The target is an L,D-TPase catalytic domain-containing protein from unclassified Alphaproteobacteria: MALHVPPTPVNTSKAASSKVDYIVVQKQARLLSLWKDGRVLRTYSVMAMGENPVGHKVYEGDERTPEGQYYIDEKHVSQNFQKFLGISYPNQQDSLLAKRFGVSPGGQVGIHGDRGGMSGFFQRYDRNWTDGCLAIRNKDIEEVYSLVEVGTPILIKP

The starting design is a 66-residue minibinder with three helices: QKLDEFYKKYLQLAKSYVGKSYKEFMEALFELFEKYKDSFEKSDDEADQIFYDYLQQQFELYFKSQ

Here is the predicted structure of the unmutated complex.
Amino acid sequence: MALHVPPTPVNTSKAASSKVDYIVVQKQARLLSLWKDGRVLRTYSVMAMGENPVGHKVYEGDERTPEGQYYIDEKHVSQNFQKFLGISYPNQQDSLLAKRFGVSPGGQVGIHGDRGGMSGFFQRYDRNWTDGCLAIRNKDIEEVYSLVEVGTPILIKP
Amino acid sequence: QKLDEFYKKYLQLAKSYVGKSYKEFMEALFELFEKYKDSFEKSDDEADQIFYDYLQQQFELYFKSQ
């Protein structure tokens, strides 16, 4: 994968665009960055992702966060995670690969908060059981949710 | 055919390396990949070429960082 390929801007209406242009996730660095007008607007720590942090997600239950080009395909308020932004996993390549492996690619991958600030004990049980979701701090998910629209591109790098 | 075997072994490797370091997983994966590299190069299957390209990029990144 090319490390230095920025996403194509998706919104040409400058008067209506108070939202971010795209999201970049760096899995090894555990960073999620919001980009606007060719510049990083915000950077957040990824507190949890799939339990298996290395490698692209291939199948349901592999506990890996996908790598590649996606977009935010839905948003909702979540009692368990404060806010949720859905990622368009699987894409066409993911589906072809899952078929080749003879497995289900899974789904319901997104960006969300923590389980309402539960103690370290409860966080231990919930921290790394996303099937590829990206968990960020509760205060951070509130800001991300307000700045990111459905359709926003997201590039998830290893 | 032969790559069917690779995909099964990849899944087994990925499961057995849960909780292992990036270095441990990448080196085991490279060892596995080398046994099947010729089969990837001969395949005209689109998914095989997608995964081959992915693996080659991952190994390039890993070995450059060593």

The site has a helical part, where the target presents Gln93, hydrophobic Leu96, Leu97 and Phe101, and positively charged Arg100. Target loops supply most of the rest, including Asn52, Val54, His56, Tyr59 and Glu67. Every structure and binding effect here is computed, not measured.

Each candidate is built from and compared with the reference, the best design so far. Edits always refer to the binder.

## Candidate 1

Y10Q, Y17S and A47V alter the starting design. Binder Tyr10 rests against target Phe101 and Ala47 against target Leu96 and Arg100, while loop residue Tyr17 has no steady partner. The candidate is predicted to weaken binding greatly. No reliable pose emerges, so the cause is uncertain, though losing an aromatic ring beside Phe101 may contribute.

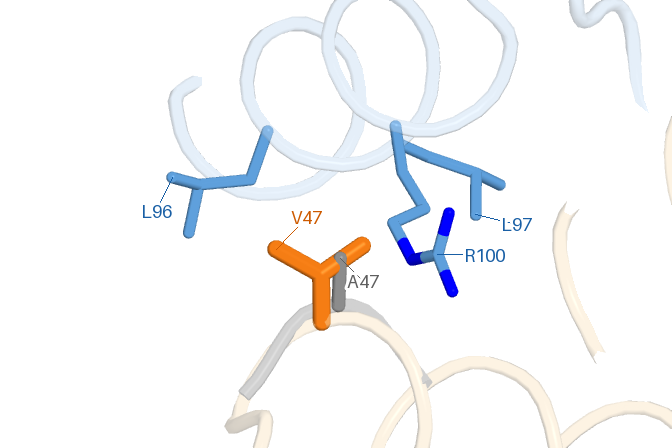
A47V, overlaid on the earlier pose, with the old side chain gray, the new one orange and target Leu96, Leu97 and Arg100 blue. In every panel, a dashed line is a polar contact in that particular model; the description keeps to bonds found in a majority of the models.

## Candidate 2

L11F, A14E and V18S change helix 1 and the following loop. Leu11 lies against target Tyr59 and Phe101, Ala14 grazes target Arg64, and Val18 meets target Asn52. These edits are predicted to weaken binding sharply. The binder cannot be placed with confidence, so any pairing of the new glutamate with Arg64 remains conjecture.

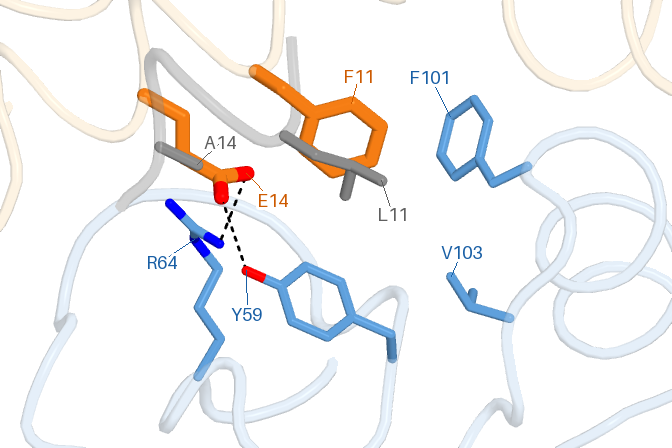
L11F and A14E near target Tyr59, Arg64, Phe101 and Val103.

## Candidate 3

D45L, E46R and D48V replace three acids around the start of helix 3. Asp45 brushes target Arg100, Glu46 leans on target Leu96, and Asp48 forms a salt bridge with Arg100. Binding is predicted to weaken greatly, with no dependable pose. Removing negative charge and adding an arginine probably suits the neighborhood of Arg100 poorly.

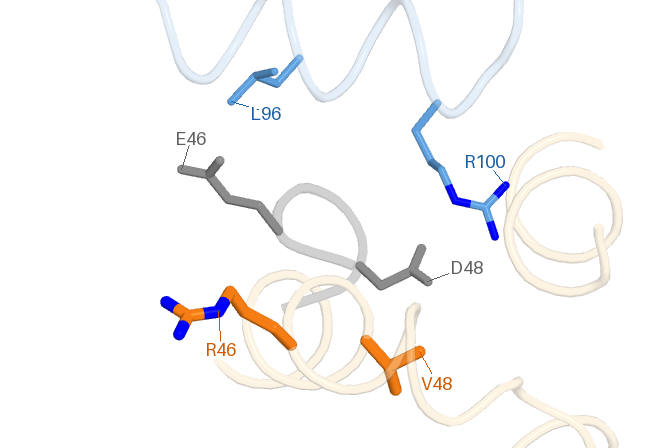
E46R and D48V, overlaid on the earlier pose, with target Leu96 and Arg100.

## Candidate 4

L11F, beside target Tyr59 and Phe101, now accompanies Y22K and Y54K. Tyr22 in helix 2 contacts target Gln28 and Val54, while Tyr54 in helix 3 packs against target His56 and hydrogen-bonds to its backbone and to target Glu67. The set is predicted to weaken binding severely. The pose is unresolved, but flexible, charged lysines are plausibly poor substitutes for two broad rings.

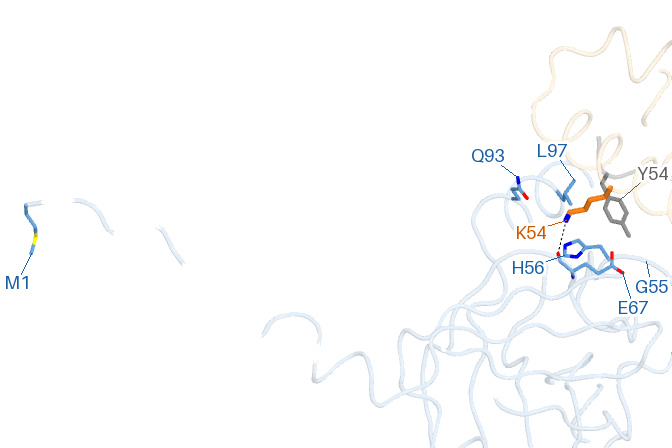
Y54K among target Gly55, His56, Glu67, Gln93 and Leu97.

## Candidate 5

Y10L, D45L and L61F change a residue resting on target Phe101 and two that skim target Arg100 and Pro158, respectively. Together they are predicted to weaken binding greatly. There is no trustworthy pose to explain why, although the edits again remove a ring near Phe101 and an acid near Arg100.

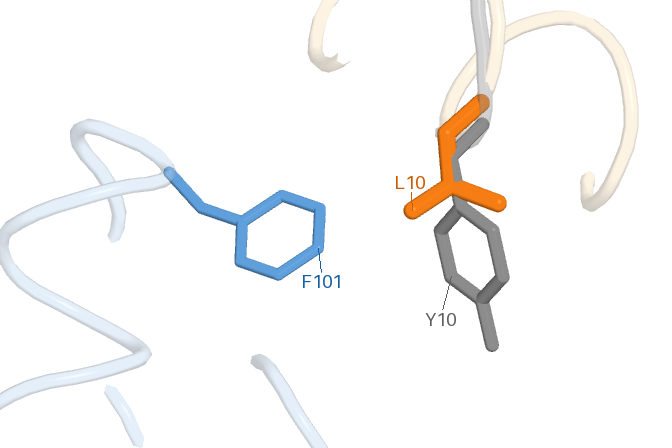
Y10L, overlaid on the earlier pose, beside target Phe101.

## Candidate 6

A47G, I50S and Y54Q all lie in helix 3. Ala47 meets target Leu96 and Arg100, Ile50 meets target Gln93, and Tyr54 engages target His56 and Glu67. Predicted binding weakens sharply, and no clear pose remains. Smaller or more polar side chains likely sacrifice packing, and glycine may loosen the helix.

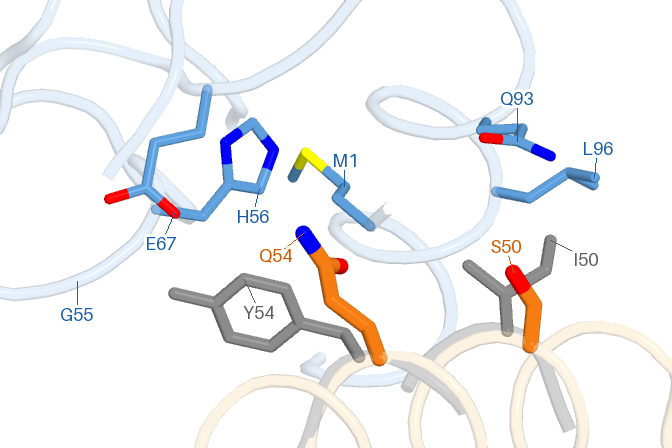
Y54Q and I50S, overlaid on the earlier pose, with target His56, Glu67, Gln93 and Leu96.

## Candidate 7

Y17S and V18K edit the first connecting loop, and F51M edits helix 3. Tyr17 has no steady contact, Val18 touches target Asn52, and Phe51 sits on target Leu97 and Phe101. The candidate is predicted to strengthen binding and becomes the reference.

Ser17 hydrogen-bonds to target Arg64. Lys18 forms a salt bridge with target Glu51 and a backbone hydrogen bond with Asn52. Met51 keeps the old hydrophobic partners, though binder Tyr54 loses its bond to the backbone of target His56. The new polar loop contacts are a likely source of the gain, but no edit is tested alone.

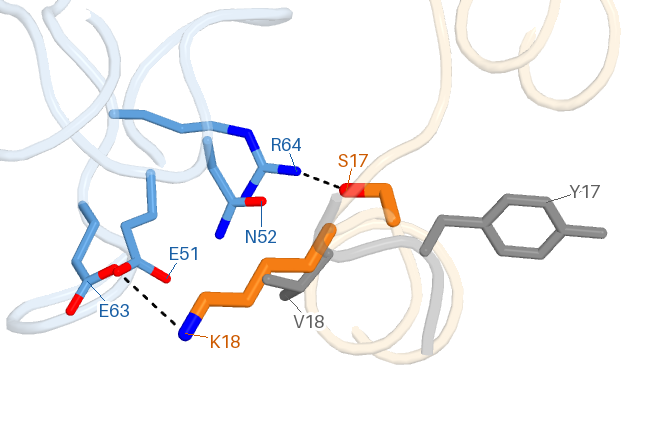
V18K and Y17S with target Glu51, Asn52, Glu63 and Arg64.

## Candidate 8

Y10F and Y54L replace two tyrosines. In the reference, Tyr10 contacts target Val58 and Phe101, and Tyr54 contacts target His56 and Glu67. The pair is predicted to weaken binding greatly. Phe10 keeps only Phe101, and Leu54 merely grazes target Leu97. Leucine has neither a ring for His56 nor a hydroxyl for Glu67, which may explain part of the loss.

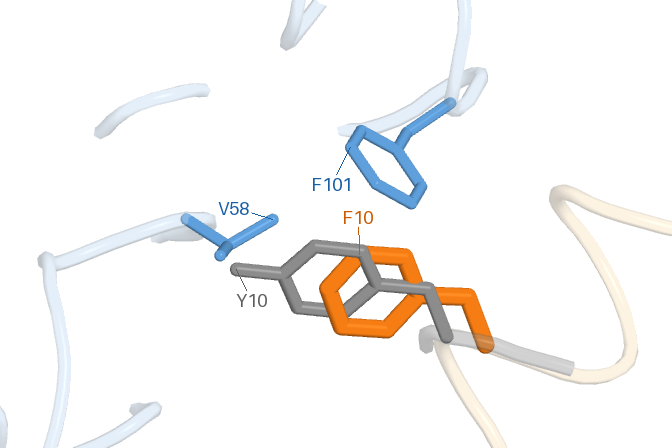
Y10F beside target Val58 and Phe101.

## Candidate 9

A47V and Q58N alter helix 3, where Ala47 meets target Leu96 and Arg100 and Gln58 lightly touches target Glu67 and Pro158. They are predicted to strengthen binding, and both enter the reference.

Val47 also reaches target Leu97, while Asn58 stays peripheral. Extra hydrophobic contact may help, although binder Glu46 and Ile50 lose touch with Leu96. A47V also appears in candidate 1, a reminder that a group's outcome does not describe each member.

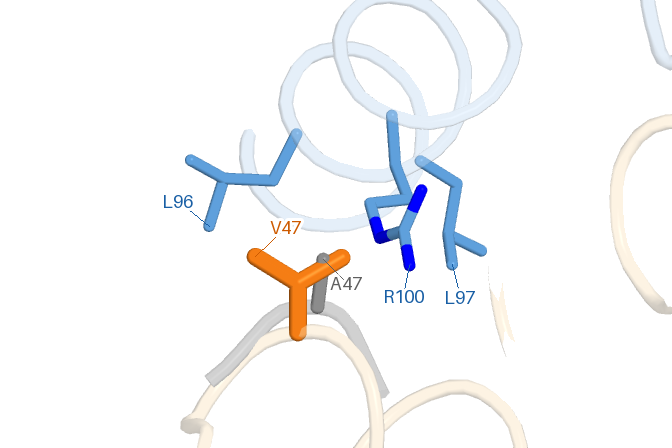
A47V against target Leu96, Leu97 and Arg100.

## Candidate 10

The edits are Y22K, A28K and L61A. Tyr22 covers target Gln28, Val54 and Pro158, binder Ala28 has no steady partner, and Leu61 touches target Leu3. Binding is predicted to weaken. The pose shifts, Lys22 retains only Val54, and binder Lys18 trades its salt bridge with target Glu51 for one with Glu63. A narrow lysine probably covers this surface less well than tyrosine.

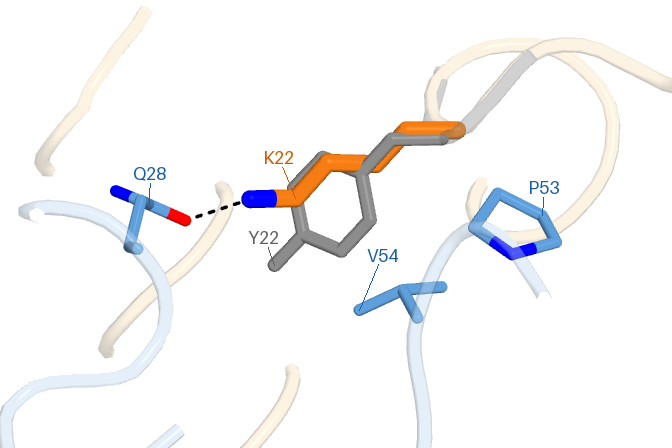
Y22K with target Gln28, Pro53 and Val54, the old binder overlaid on the new pose.

## Candidate 11

Q1D and A14L come with the reversion V47A. Terminal Gln1 has no steady contact, Ala14 in helix 1 makes a backbone hydrogen bond to target Arg64, and Val47 touches target Leu96, Leu97 and Arg100. The combination is predicted to strengthen binding, so all three edits carry forward.

Asp1 forms a salt bridge with Arg100. Leu14 keeps the backbone bond and settles against target Val58, Tyr59 and Arg64. Ala47 gives up Leu97, but binder Glu46 and Ile50 regain Leu96. Charge pairing and fuller packing may both contribute.

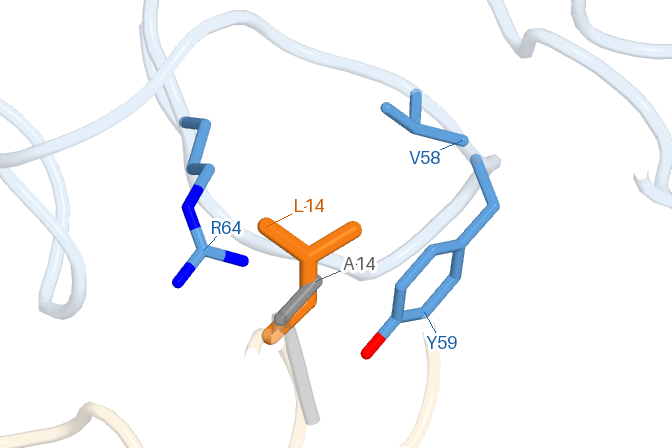
A14L among target Val58, Tyr59 and Arg64.

## Candidate 12

Y7M, F25N and Y54V replace one aromatic residue per helix. Tyr7 lies on target Arg100 and Phe101, Phe25 on target Val54 and Gly55, and Tyr54 engages target His56 and Glu67. The edits are predicted to weaken binding severely. In a shifted pose, Met7 keeps its partners, Asn25 loses Gly55, and binder Val54 meets target Gln93 and Leu97 instead. Reduced contact with the target's loops is a plausible cause.

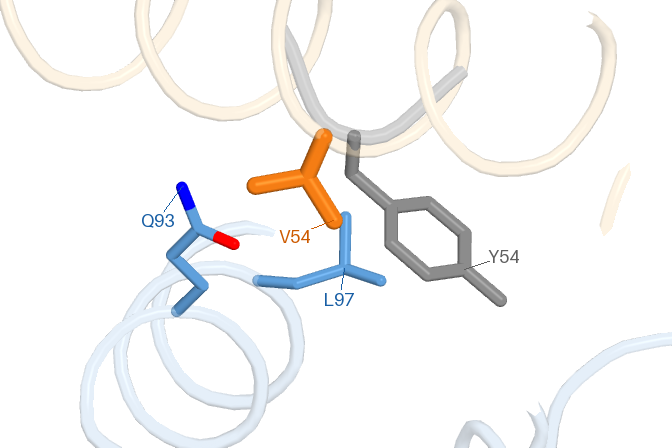
Y54V with target Gln93 and Leu97, the old binder overlaid on the new pose.

## Candidate 13

K15M, E46L and N58F make three polar positions hydrophobic. Lys15 rests on target Tyr59, Glu46 on target Leu96, and Asn58 skims target Glu67 and Pro158. This is predicted to weaken binding greatly. Met15 and Leu46 keep the same partners and Phe58 packs against Pro158, while binder Leu14 loses Tyr59. The contacts do not readily explain so large a loss.

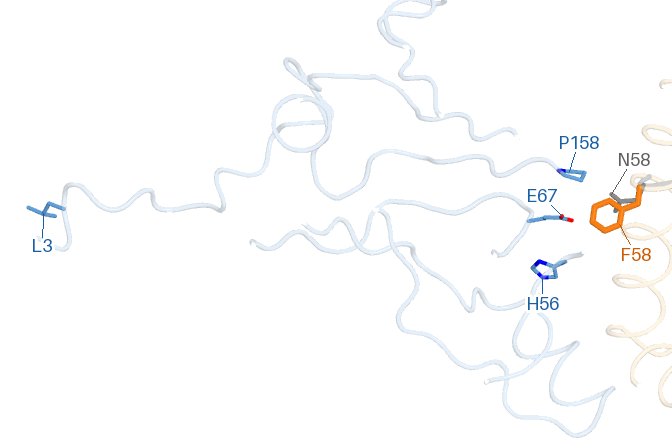
N58F near target Leu3, His56, Glu67 and Pro158.

## Candidate 14

D1R, Y7H and I50M face the helical part of the site. Asp1 pairs with target Arg100, Tyr7 covers Arg100 and Phe101, and Ile50 contacts target Gln93, Leu96 and Leu97. Binding is predicted to weaken sharply, leaving no reliable pose. Charge repulsion near Arg100 and altered packing are possible reasons.

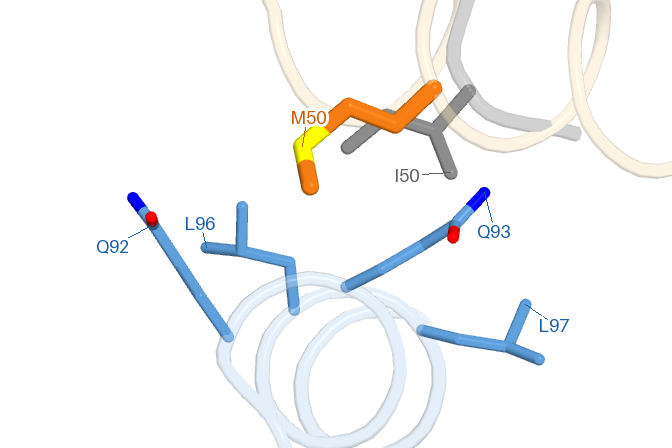
I50M with target Gln92, Gln93, Leu96 and Leu97.

## Candidate 15

L14D and I50Q are combined with Q57Y. Leu14 touches target Val58, Tyr59 and Arg64, Ile50 touches target Gln93, Leu96 and Leu97, and Gln57 has no steady partner. The candidate is predicted to weaken binding greatly.

Asp14 gains a hydrogen bond to Tyr59 and a salt bridge with Arg64 but loses Val58. Gln50 leaves both leucines, Tyr57 just reaches target Pro158, and binder Ser17 and Lys18 lose their polar links. The new bonds apparently cannot repay these losses.

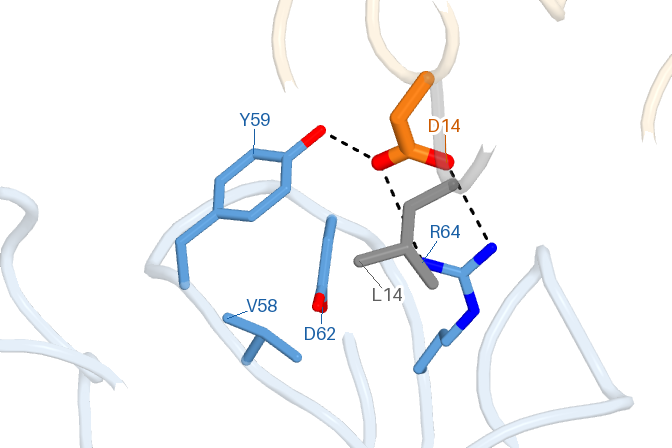
L14D with target Val58, Tyr59, Asp62 and Arg64.

## Candidate 16

Y22K and Y54L recur, now with Q56M. Tyr22 contacts target Gln28, Val54 and Pro158, Tyr54 contacts target His56 and Glu67, and binder Gln56 has no steady contact. The trio is predicted to weaken binding. Lys22 keeps Val54 and hydrogen-bonds to Gln28 but loses Pro158, Leu54 only brushes target Leu97, and Met56 finds no partner. Lost tyrosine contacts again seem the likely cost.

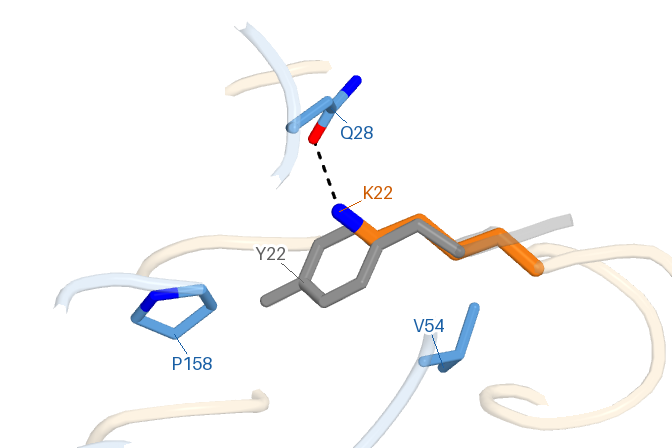
Y22K beside target Gln28, Val54 and Pro158.

## Candidate 17

L14Y and K15E change neighbors in helix 1. Both old residues touch target Tyr59, and Leu14 also meets target Val58 and Arg64. Predicted binding weakens sharply. Tyr14 keeps Val58 and Arg64 and hydrogen-bonds to the backbone of target His56, but neither new residue packs against Tyr59. The bulkier ring may disturb the fit, since binder Leu11, Tyr22 and Phe25 also lose contacts.

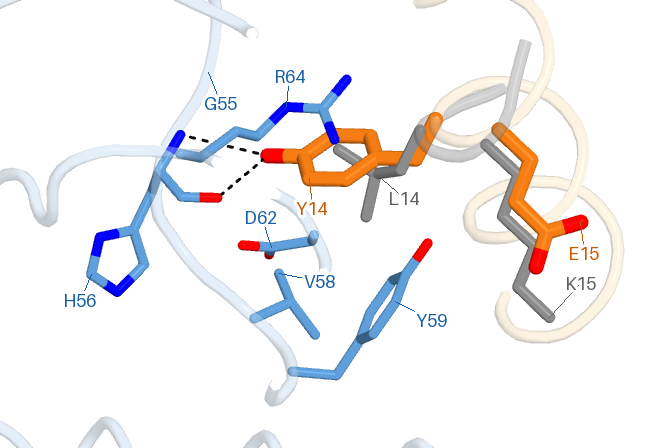
L14Y and K15E near target His56, Val58, Tyr59 and Arg64.

## Candidate 18

L14I, K18R and L61M each preserve chemical class. Leu14 sits against target Val58, Tyr59 and Arg64, Lys18 pairs with target Glu51, and Leu61 now has no steady contact. The edits are predicted to weaken binding. Ile14 keeps its partners, Arg18 adds target Glu63 and Asn52, and Met61 reaches target Pro158, while binder Phe25 loses target Gly55. These largely added contacts leave the outcome unexplained.

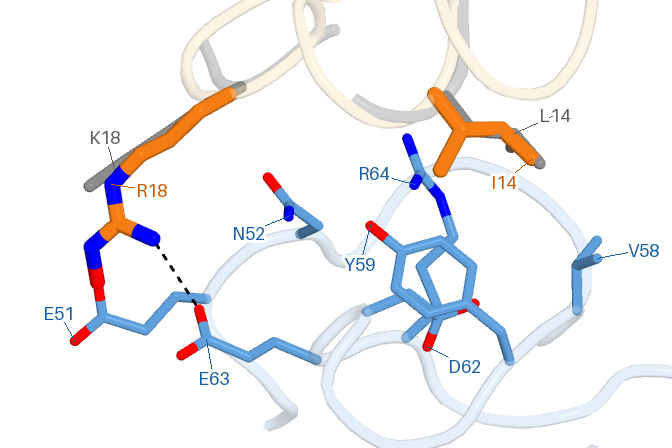
L14I and K18R with target Glu51, Asn52, Val58, Tyr59, Glu63 and Arg64.

## Candidate 19

K15R, M51V and L61G affect helices 1 and 3. Lys15 lies on target Tyr59, Met51 spans target Leu97 and Phe101, and Leu61 lacks a steady partner. Binding is predicted to weaken greatly. Arg15 keeps Tyr59, but Val51 loses Phe101, and binder Leu11 and Leu14 lose some packing. Valine may be too short where methionine and phenylalanine both reach, and glycine may destabilize the helix.

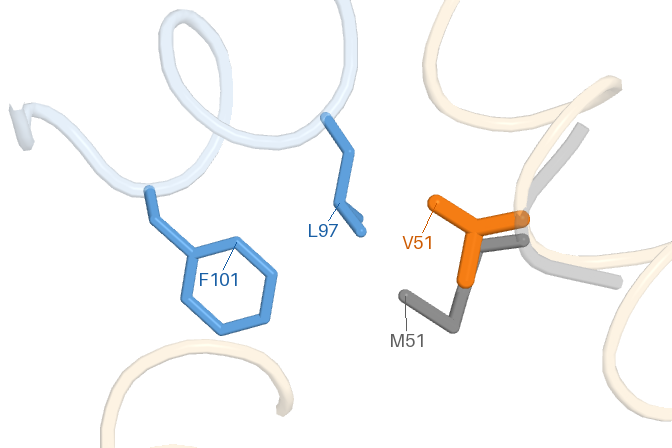
M51V beside target Leu97 and Phe101.

## What the predictions favor

The best design is candidate 11, which is predicted to bind far more strongly than the start. It carries Q1D, A14L, Y17S, V18K, F51M and Q58N.

Its sequence is: DKLDEFYKKYLQLLKSSKGKSYKEFMEALFELFEKYKDSFEKSDDEADQIMYDYLQQNFELYFKSQ

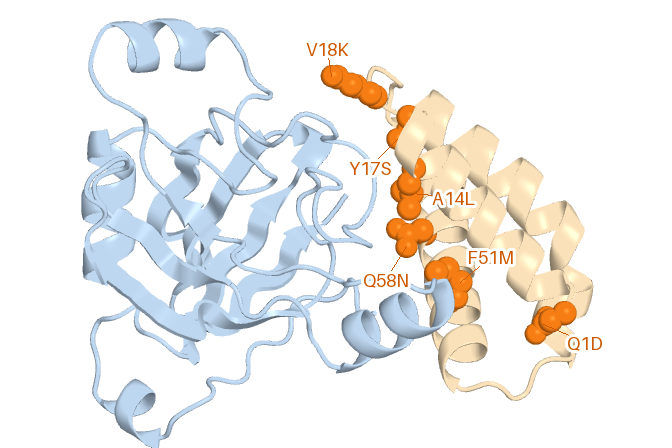
The final complex, with the target pale blue, the binder pale orange and side chains that differ from the start as orange spheres.

At the helical part of the site, the predictions favor acids at binder positions 1, 4 and 48 around target Arg100. They also favor hydrophobic cover for target Leu96, Leu97 and Phe101, supplied by binder Tyr7, Tyr10, Leu11, Ile50, a small residue at 47 and a long one such as methionine at 51.

Along the target's loops, they favor binder Leu14 against Val58 and Tyr59, a small hydrogen-bonding serine at 17 for Arg64, and lysine at 18 for Glu51. Aromatic binder residues at 22 and 25 cover target Val54, and binder Tyr54 offers a ring to target His56 and a hydroxyl to Glu67.

Because the edits come in groups, these preferences are inferences. The predictions argue against removing acids near Arg100, replacing the interface tyrosines, making packed hydrophobic positions polar, or putting an acid or a bulky ring at position 14. An added contact is no guarantee of stronger predicted binding when existing packing is lost.